# Substitutions in a nanobody against a DUF493 domain-containing protein

The surface this nanobody covers on its target, a DUF493 domain-containing protein, spans helices, strands and loops, mixing hydrophobic side chains with charged groups and exposed backbone.

Target sequence: MEEKKINKKIEFTDIPEGTSTDIYANLKEKLESVEKFPGVYNFKFIITGGREKIDELRTILPYDEFIEQPSKTGKYVSITVKKQMQNADEVIAIYKSAGNISGIMTL

Starting nanobody: QVQLVETGGGLVQPGGSLRLSCTASGYSISAYDSNWVRQAPGKGLEWLSGIDPEDDDTYYVDSVKGRFTISRDNAKNTLYLQMNSLQPDDTAVYFCARVAGSKGRKTLYYWGQGTQVTVSS

Co-folded model of the target and the binder:
């Protein structure tokens, strides 16, 4: 018998459904309190699912350099993108677009 | 109510070691990815390390790989960051943070208040 806890990774029982913009509210508040805009922001993405998912991210960020680092087991790839940003809202917009990629974490 | 509290910061000499703790309440750390993030003086947020709760896979930014080790103790509901070979440019406020969201829309949502690490002779 095989038991998988698939739903624990994608369920938001501690966050109201239908508030997808609210999942970025705490991050936006943090960015505004600690980051200096305009300035270079270090985007961090953690991706599973291999090259196909990285290619999906490339369509969102077509001209930016990806600094790729695999996880210890190779299951994940960490991607860093250094990009000049005007404000926290621009950062959040990119994270929202990337968030549509299956298997991505936007850090 | 989810809360994260970092402890273990302080003043340490170059080359020294320090172990940070992050105690979680309101949820089990075995259920979500846990992360360490820092902010150095005059700089923005820098993500450092994360750990996958399902298979314990770990991932690090290159600048700390080999020097810092993320770990957890599920019985104490506590995340750790062991920091070795510390240098002055590791001086920062260190935060633990937890991912929230649903499939394809996961981001750092819960943050601790941070703990100060100062590396100075």
């Amino acid at each position: 018998m095989e038991e998988k806890k698939i739903n624990k990774k994608i369920e938001f029982t501690d966050i109201p459904e239908g508030t997808s913009t609210d999942i970025y509210a705490n991050l936006k508040e943090k960015l505004e309190s600690v980051e200096k805009f305009p300035g270079v922001y270090n985007f961090k993405f953690i991706i599973t699912g291999g090259r196909e998912k990285i290619d999906e991210l490339r369509t969102i960020l077509p001209y930016d350099e990806f600094i790729e680092q695999p996880s210890k087991t190779g299951k994940y790839v960490s991607i860093t993108v250094k990009k000049q940003m005007q404000n926290a809202d621009e950062v959040i917009a990119i994270y929202k677009s990337a968030g549509n990629i299956s298997g991505i974490m936007t850090l | 109510q989810v809360q994260l509290v970092e402890t273990g910061g302080g003043l340490v000499q170059p080359g020294g070691s320090l172990r940070l703790s992050c105690t979680a309440s309101g949820y089990s750390i075995s259920a979500y990815d846990s992360n360490w993030v820092r902010q150095a003086p005059g700089k923005g947020l820098e993500w450092l390390s994360g750990i996958d709760p399902e298979d314990d896979d770990t991932y690090y930014v290159d600048s700390v790989k080999g020097r810092f080790t993320i770990s957890r103790d599920n019985a104490k509901n506590t995340l750790y960051l062991q920091m070795n070979s510390l240098q002055p440019d590791d001086t920062a406020v260190y935060f633990c943070a937890r991912v929230a969201g649903s499939k394809g829309r996961k981001t750092l949502y819960y943050w601790g208040q941070g703990t100060q690490v100062t590396v100075s002779s």

Every outcome here comes from scoring the interface of a predicted structure, so neither structures nor outcomes are measured. Each step modifies the running best, initially the starting nanobody, and is compared with it. Numbering is sequential along each chain, and residues belong to the binder unless marked as the target's.

## Step 1: Glycine in place of Lys103

Glycine in place of Lys103 leaves the score about level. Neither residue keeps a steady target contact from this CDR3 position, which may be why the lysine is dispensable.

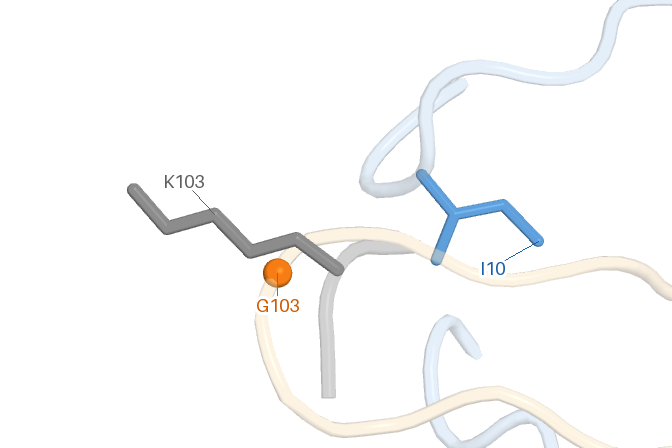
Glycine in place of Lys103 near target Ile10, with the old side chain gray, the new residue orange and the target blue. Only one of the repeated predictions is pictured each time, with dashes for its possible hydrogen bonds; the text follows the consensus of the predictions, so the two can differ.

## Step 2: Alanine in place of Thr107

With alanine in place of Thr107, the modelled interface deteriorates. This CDR3 threonine rests against target Ile23 and Tyr24 and hydrogen-bonds to the backbone of target Thr106. The variant cannot be placed confidently, plausibly because alanine lacks both the hydroxyl and some bulk.

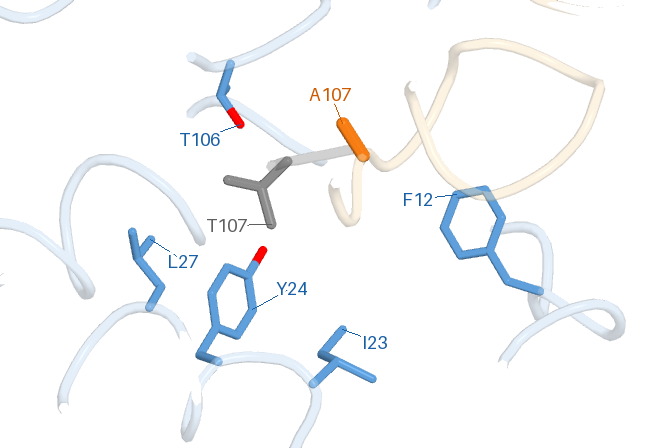
Alanine in place of Thr107, with target Ile23, Tyr24 and Thr106.

## Step 3: Glutamate in place of Ser30

Glutamate in place of Ser30 makes little difference to the score. This CDR1 position has no lasting target contact before or after, so the added charge apparently goes unused.

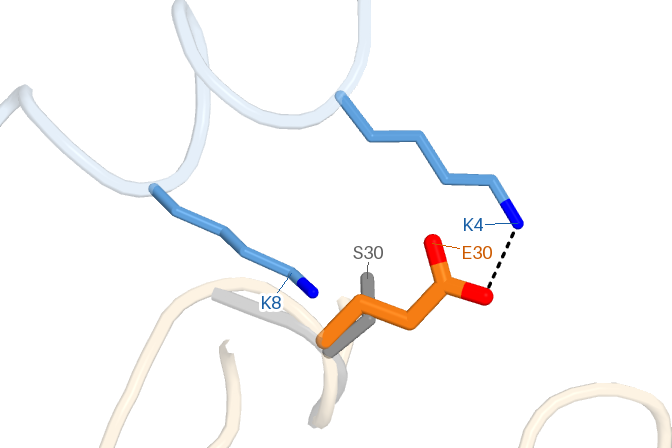
Glutamate in place of Ser30, with target Lys4 and Lys8.

## Step 4: Phenylalanine in place of Tyr32

Phenylalanine in place of Tyr32 scores about the same. The CDR1 tyrosine only grazes target Lys8 and Asp14, while phenylalanine leans on target Ile10. The hydroxyl seems to matter little, and the running best stays unchanged.

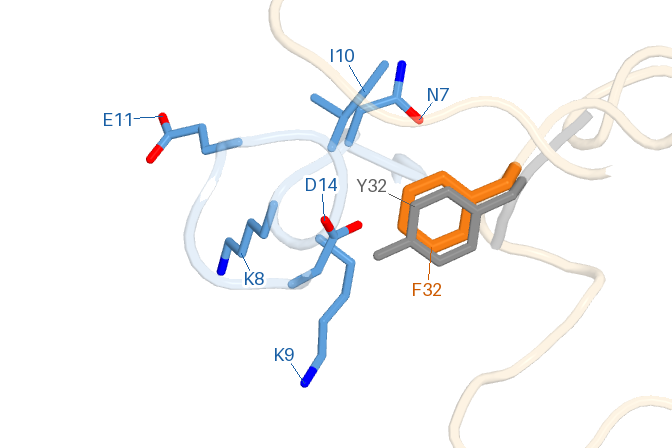
Phenylalanine in place of Tyr32, with target Lys8, Ile10 and Asp14.

## Step 5: Tryptophan in place of Asn35

Tryptophan in place of Asn35 is inferior by the score. The CDR1 asparagine just brushes target Leu107, and the variant has no reliable pose. There may be too little room for an indole ring.

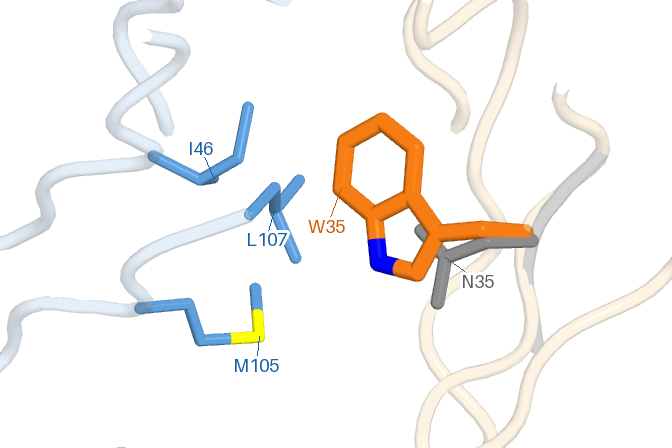
Tryptophan in place of Asn35, overlaid on the earlier pose beside target Ile46, Met105 and Leu107.

## Step 6: Histidine, valine and glutamate in place of Arg98, Tyr109 and Tyr110

With these CDR3 substitutions together, the modelled interface deteriorates sharply. In the running best, Arg98 forms a salt bridge with target Asp14, which Tyr110 also contacts, and Tyr109 lies against target Ile15, Ile23 and Asn26. No trustworthy pose emerges for the variant. Lost aromatic packing and an acid near target Asp14 are possible causes, but cannot be separated.

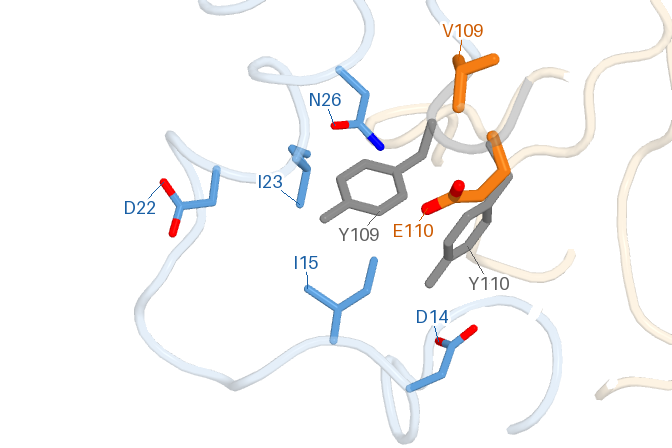
Valine and glutamate in place of Tyr109 and Tyr110, overlaid on the earlier pose beside target Asp14, Ile15, Ile23 and Asn26.

## Step 7: Serine in place of Arg98

Serine in place of Arg98 is inferior by the score. Short and neutral, serine cannot reproduce the salt bridge to target Asp14, and the variant's placement is uncertain. This suggests the charge pair matters in itself.

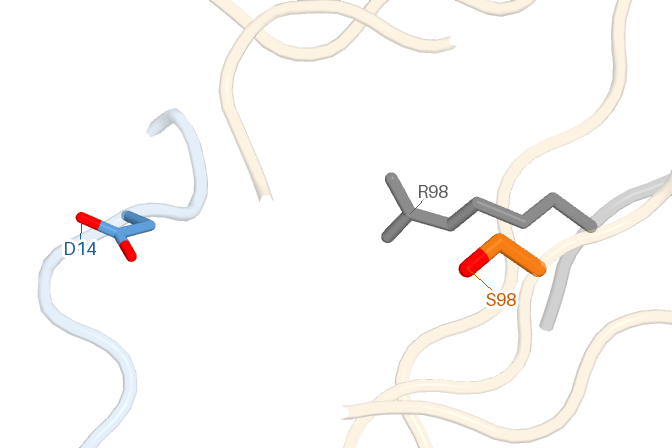
Serine in place of Arg98, with target Asp14.

## Step 8: Glutamine in place of Lys106

Glutamine in place of Lys106 is far inferior by the score. The CDR3 lysine lies against target Met105 and hydrogen-bonds through its backbone to target Thr106, whereas the variant finds no dependable pose. Glutamine could in principle make the same backbone bonds, so the contacts do not explain so large a loss.

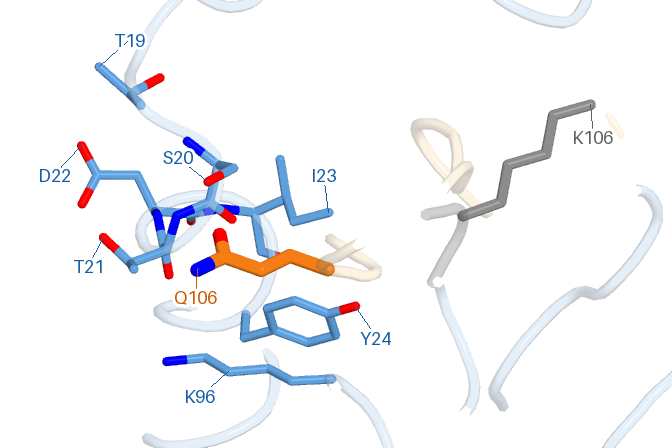
Glutamine in place of Lys106, overlaid on the earlier pose with target Asp22, Ile23 and Tyr24.

## Step 9: Glutamine in place of Ala100

With glutamine in place of Ala100, the modelled interface deteriorates greatly. Alanine only skims target Ile15, and the variant cannot be positioned reliably. A longer side chain may crowd the interface or reshape CDR3.

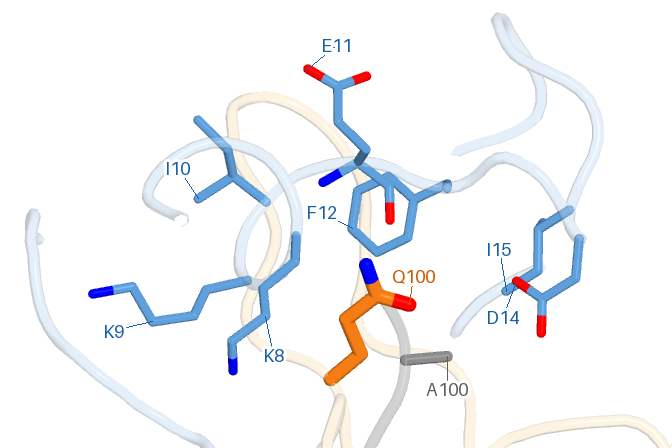
Glutamine in place of Ala100, overlaid on the earlier pose with target Phe12, Asp14 and Ile15.

## Step 10: Leucine, histidine and tryptophan in place of Asp33, Asn35 and Tyr110

This combination across CDR1 and CDR3 is inferior by the score. Leu33 keeps the contact with target Met105 and adds target Tyr76, His35 has no steady partner, and Trp110 trades target Asp14 for target Pro16.

The pose shifts. CDR3 gains some packing, but Arg98 loses its salt bridge, Lys106 its backbone pairing with target Thr106, and framework Phe95 its contact with target Lys30. These losses may outweigh the gains, though no single substitution can be blamed.

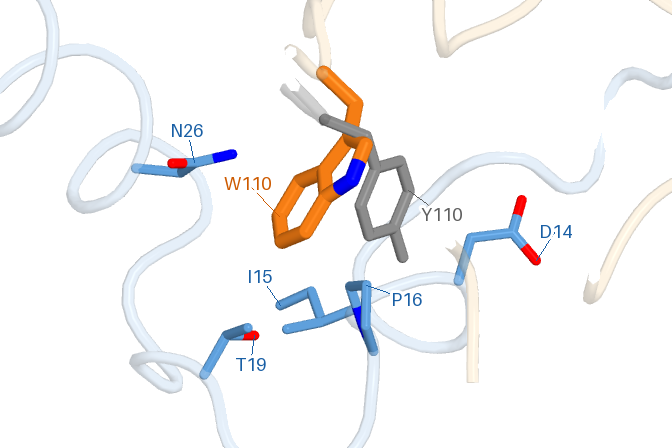
Tryptophan in place of Tyr110, with target Asp14 and Pro16.

## Step 11: Histidine in place of Asp33

With histidine in place of Asp33, the modelled interface improves. Aspartate touches target Met105; histidine retains that contact while packing against and hydrogen-bonding to target Tyr76. A polar ring seems to suit these uncharged neighbors better than a carboxylate. This variant becomes the running best.

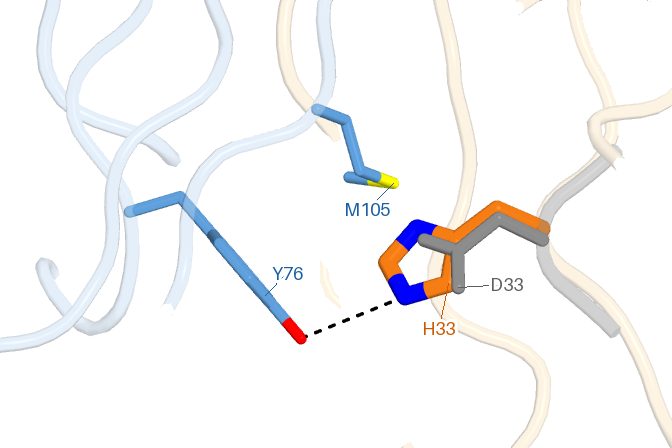
Histidine in place of Asp33, with target Tyr76 and Met105.

## Step 12: Glycine in place of Asp57, arginines in place of Ser102 and Tyr109

Together these substitutions are far inferior by the score. Asp57 in CDR2 hydrogen-bonds along the target loop from Ser71 to Thr73, Ser102 hardly reaches target Glu11, and Tyr109 covers target Ile15 and Ile23. The variant lacks a credible pose, perhaps because glycine forfeits those bonds or because a charge faces the isoleucines.

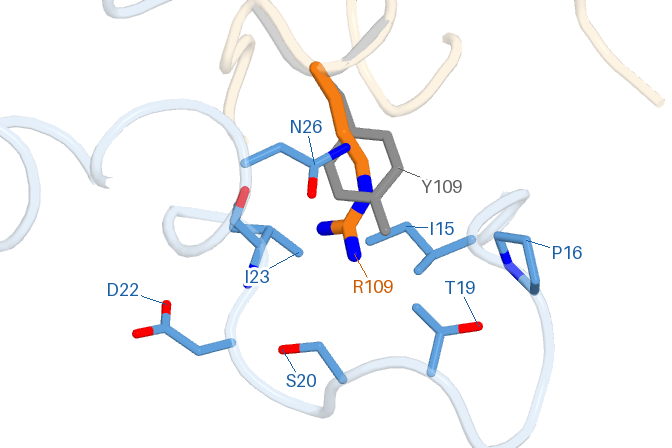
Arginine in place of Tyr109, overlaid on the earlier pose beside target Ile15, Ile23 and Asn26.

## Step 13: Glutamine in place of Arg105

Glutamine in place of Arg105 leaves the score essentially unchanged. Both CDR3 residues sit against target Gly99. A hydrogen bond to target Asn100 gives way to one with the backbone of target Lys96, and Phe95 loses target Lys30. The exchange looks roughly even, and Arg105 stays.

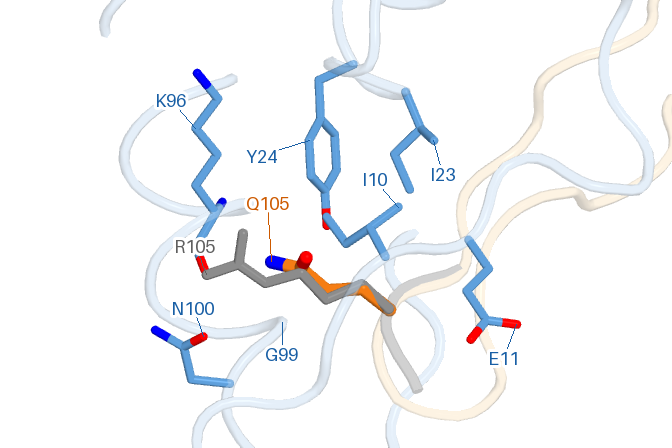
Glutamine in place of Arg105, with target Lys96, Gly99 and Asn100.

## Step 14: Tyrosine, histidine and valine in place of Ser102, Arg105 and Thr107

This CDR3 combination is superior by the score. Where serine made almost no contact, Tyr102 spreads over target Ile15, Thr21, Asp22 and Ile23 and hydrogen-bonds to the backbone of target Thr21. His105 keeps arginine's partners, adding packing with target Tyr24 and Lys96 and a hydrogen bond to that tyrosine. Val107 preserves threonine's packing but not its hydrogen bond.

Elsewhere, Gly101 gains a backbone bond to target Asp14 and Lys106 gains packing against target Met105, while Tyr32 and Phe95 lose contacts. The broader coverage by rings may explain the gain, but this step isolates no substitution. All three enter the running best.

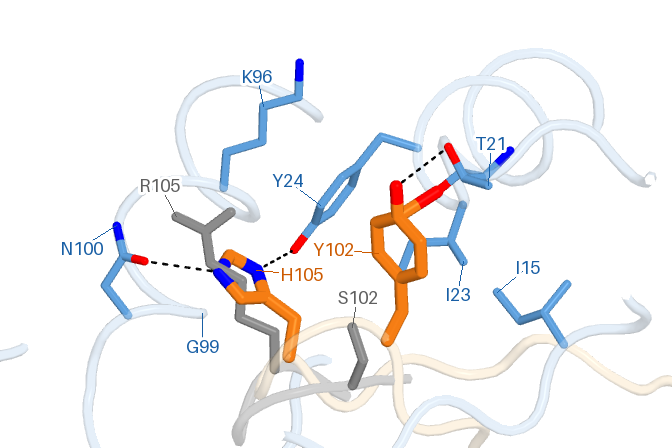
Tyrosine and histidine in place of Ser102 and Arg105, with target Ile15, Thr21, Ile23, Tyr24 and Asn100.

## Step 15: Tyrosine in place of Gly104

With tyrosine in place of Gly104, the modelled interface deteriorates. Glycine scarcely meets target Glu11 and Gly99. Tyrosine reaches target Ile101 and Ser102, and Val107 gains target Leu27, but His105 loses target Lys96 and Lys106 loses target Met105. CDR3 may need glycine's flexibility to seat these neighbors.

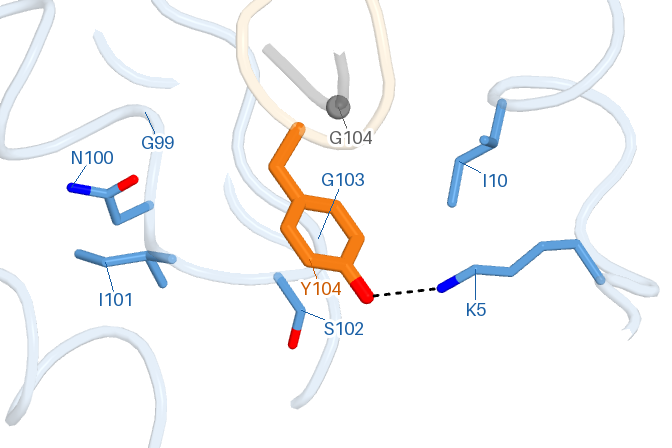
Tyrosine in place of Gly104, with target Gly99, Ile101 and Ser102.

## Step 16: Threonine in place of Val107

Threonine in place of Val107, restoring the starting residue, is superior by the score. Both similarly shaped residues fit against target Ile23 and Tyr24, but threonine recovers the hydrogen bond to the backbone of target Thr106. Tyr32 also regains target Asp14, and His105 adds packing against target Asn100. With alanine and valine each inferior to threonine, the hydroxyl is the likely advantage. Thr107 is carried forward.

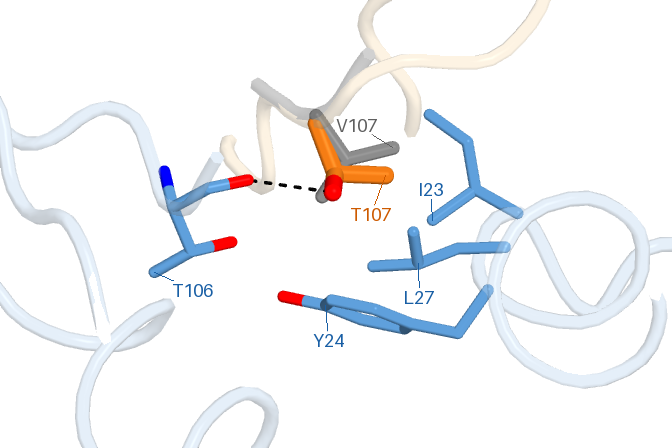
Threonine in place of Val107, with target Ile23, Tyr24 and Thr106.

## Step 17: Isoleucine, asparagine and leucine in place of Tyr32, Tyr59 and Tyr109

When these tyrosines, one in each CDR, are replaced together, the modelled interface deteriorates severely. In the running best, Tyr32 meets target Asp14, Tyr59 covers target Ile46, Ser71 and Tyr76, and Tyr109 covers target Ile15, Ile23 and Asn26. The variant's pose is unresolved. Smaller side chains may fail to fill these spaces, though their individual effects are unknown.

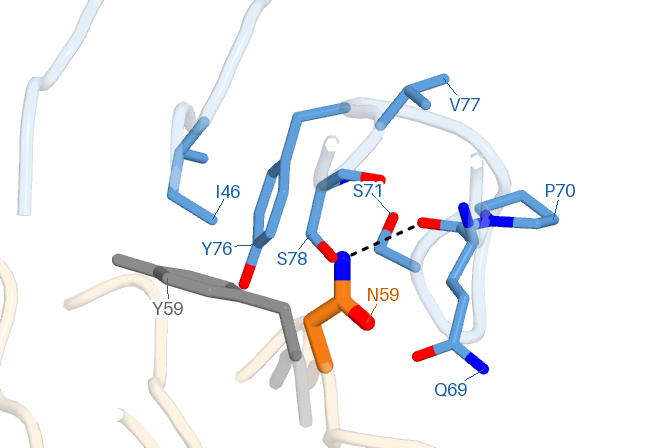
Asparagine in place of Tyr59, with target Ile46, Ser71 and Tyr76.

## The resulting design and what the target wants

The overall best is the design from step 16, with histidine in place of Asp33, tyrosine in place of Ser102 and histidine in place of Arg105. It is far superior to the start by the score, and its interface is predicted with moderate confidence.

Final sequence: QVQLVETGGGLVQPGGSLRLSCTASGYSISAYHSNWVRQAPGKGLEWLSGIDPEDDDTYYVDSVKGRFTISRDNAKNTLYLQMNSLQPDDTAVYFCARVAGYKGHKTLYYWGQGTQVTVSS

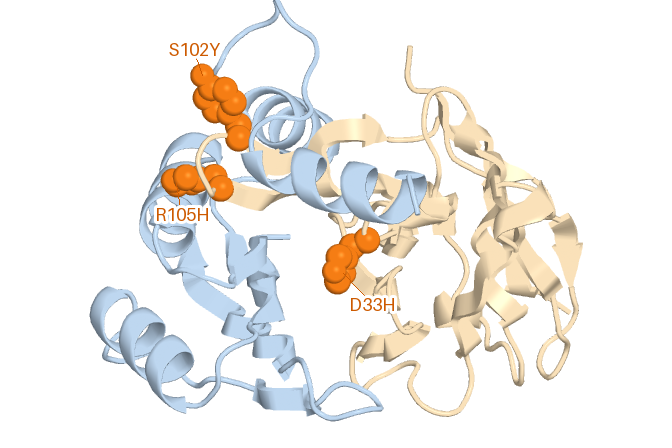
The final complex, with the target pale blue, the binder pale orange and the substituted His33, Tyr102 and His105 side chains as orange spheres.

The predictions favor a CDR3 that combines packing with well-placed polar groups: arginine at 98 for target Asp14, lysine at 106 alongside target Met105, and threonine at 107 for the backbone of target Thr106. They favor histidine at 33 against target Tyr76, and the rings of Tyr102 and His105, supported only as a pair, around target Ile23 and Tyr24. Asp57, Tyr59 and Tyr109 appear worth keeping, although they change only in combinations. Framework Leu45 and Trp47 supply further packing that no step tests.

The predictions disfavor larger side chains of the kinds tried at 35, 100 and 104, and added packing that comes at the cost of the salt bridge or backbone hydrogen bonds.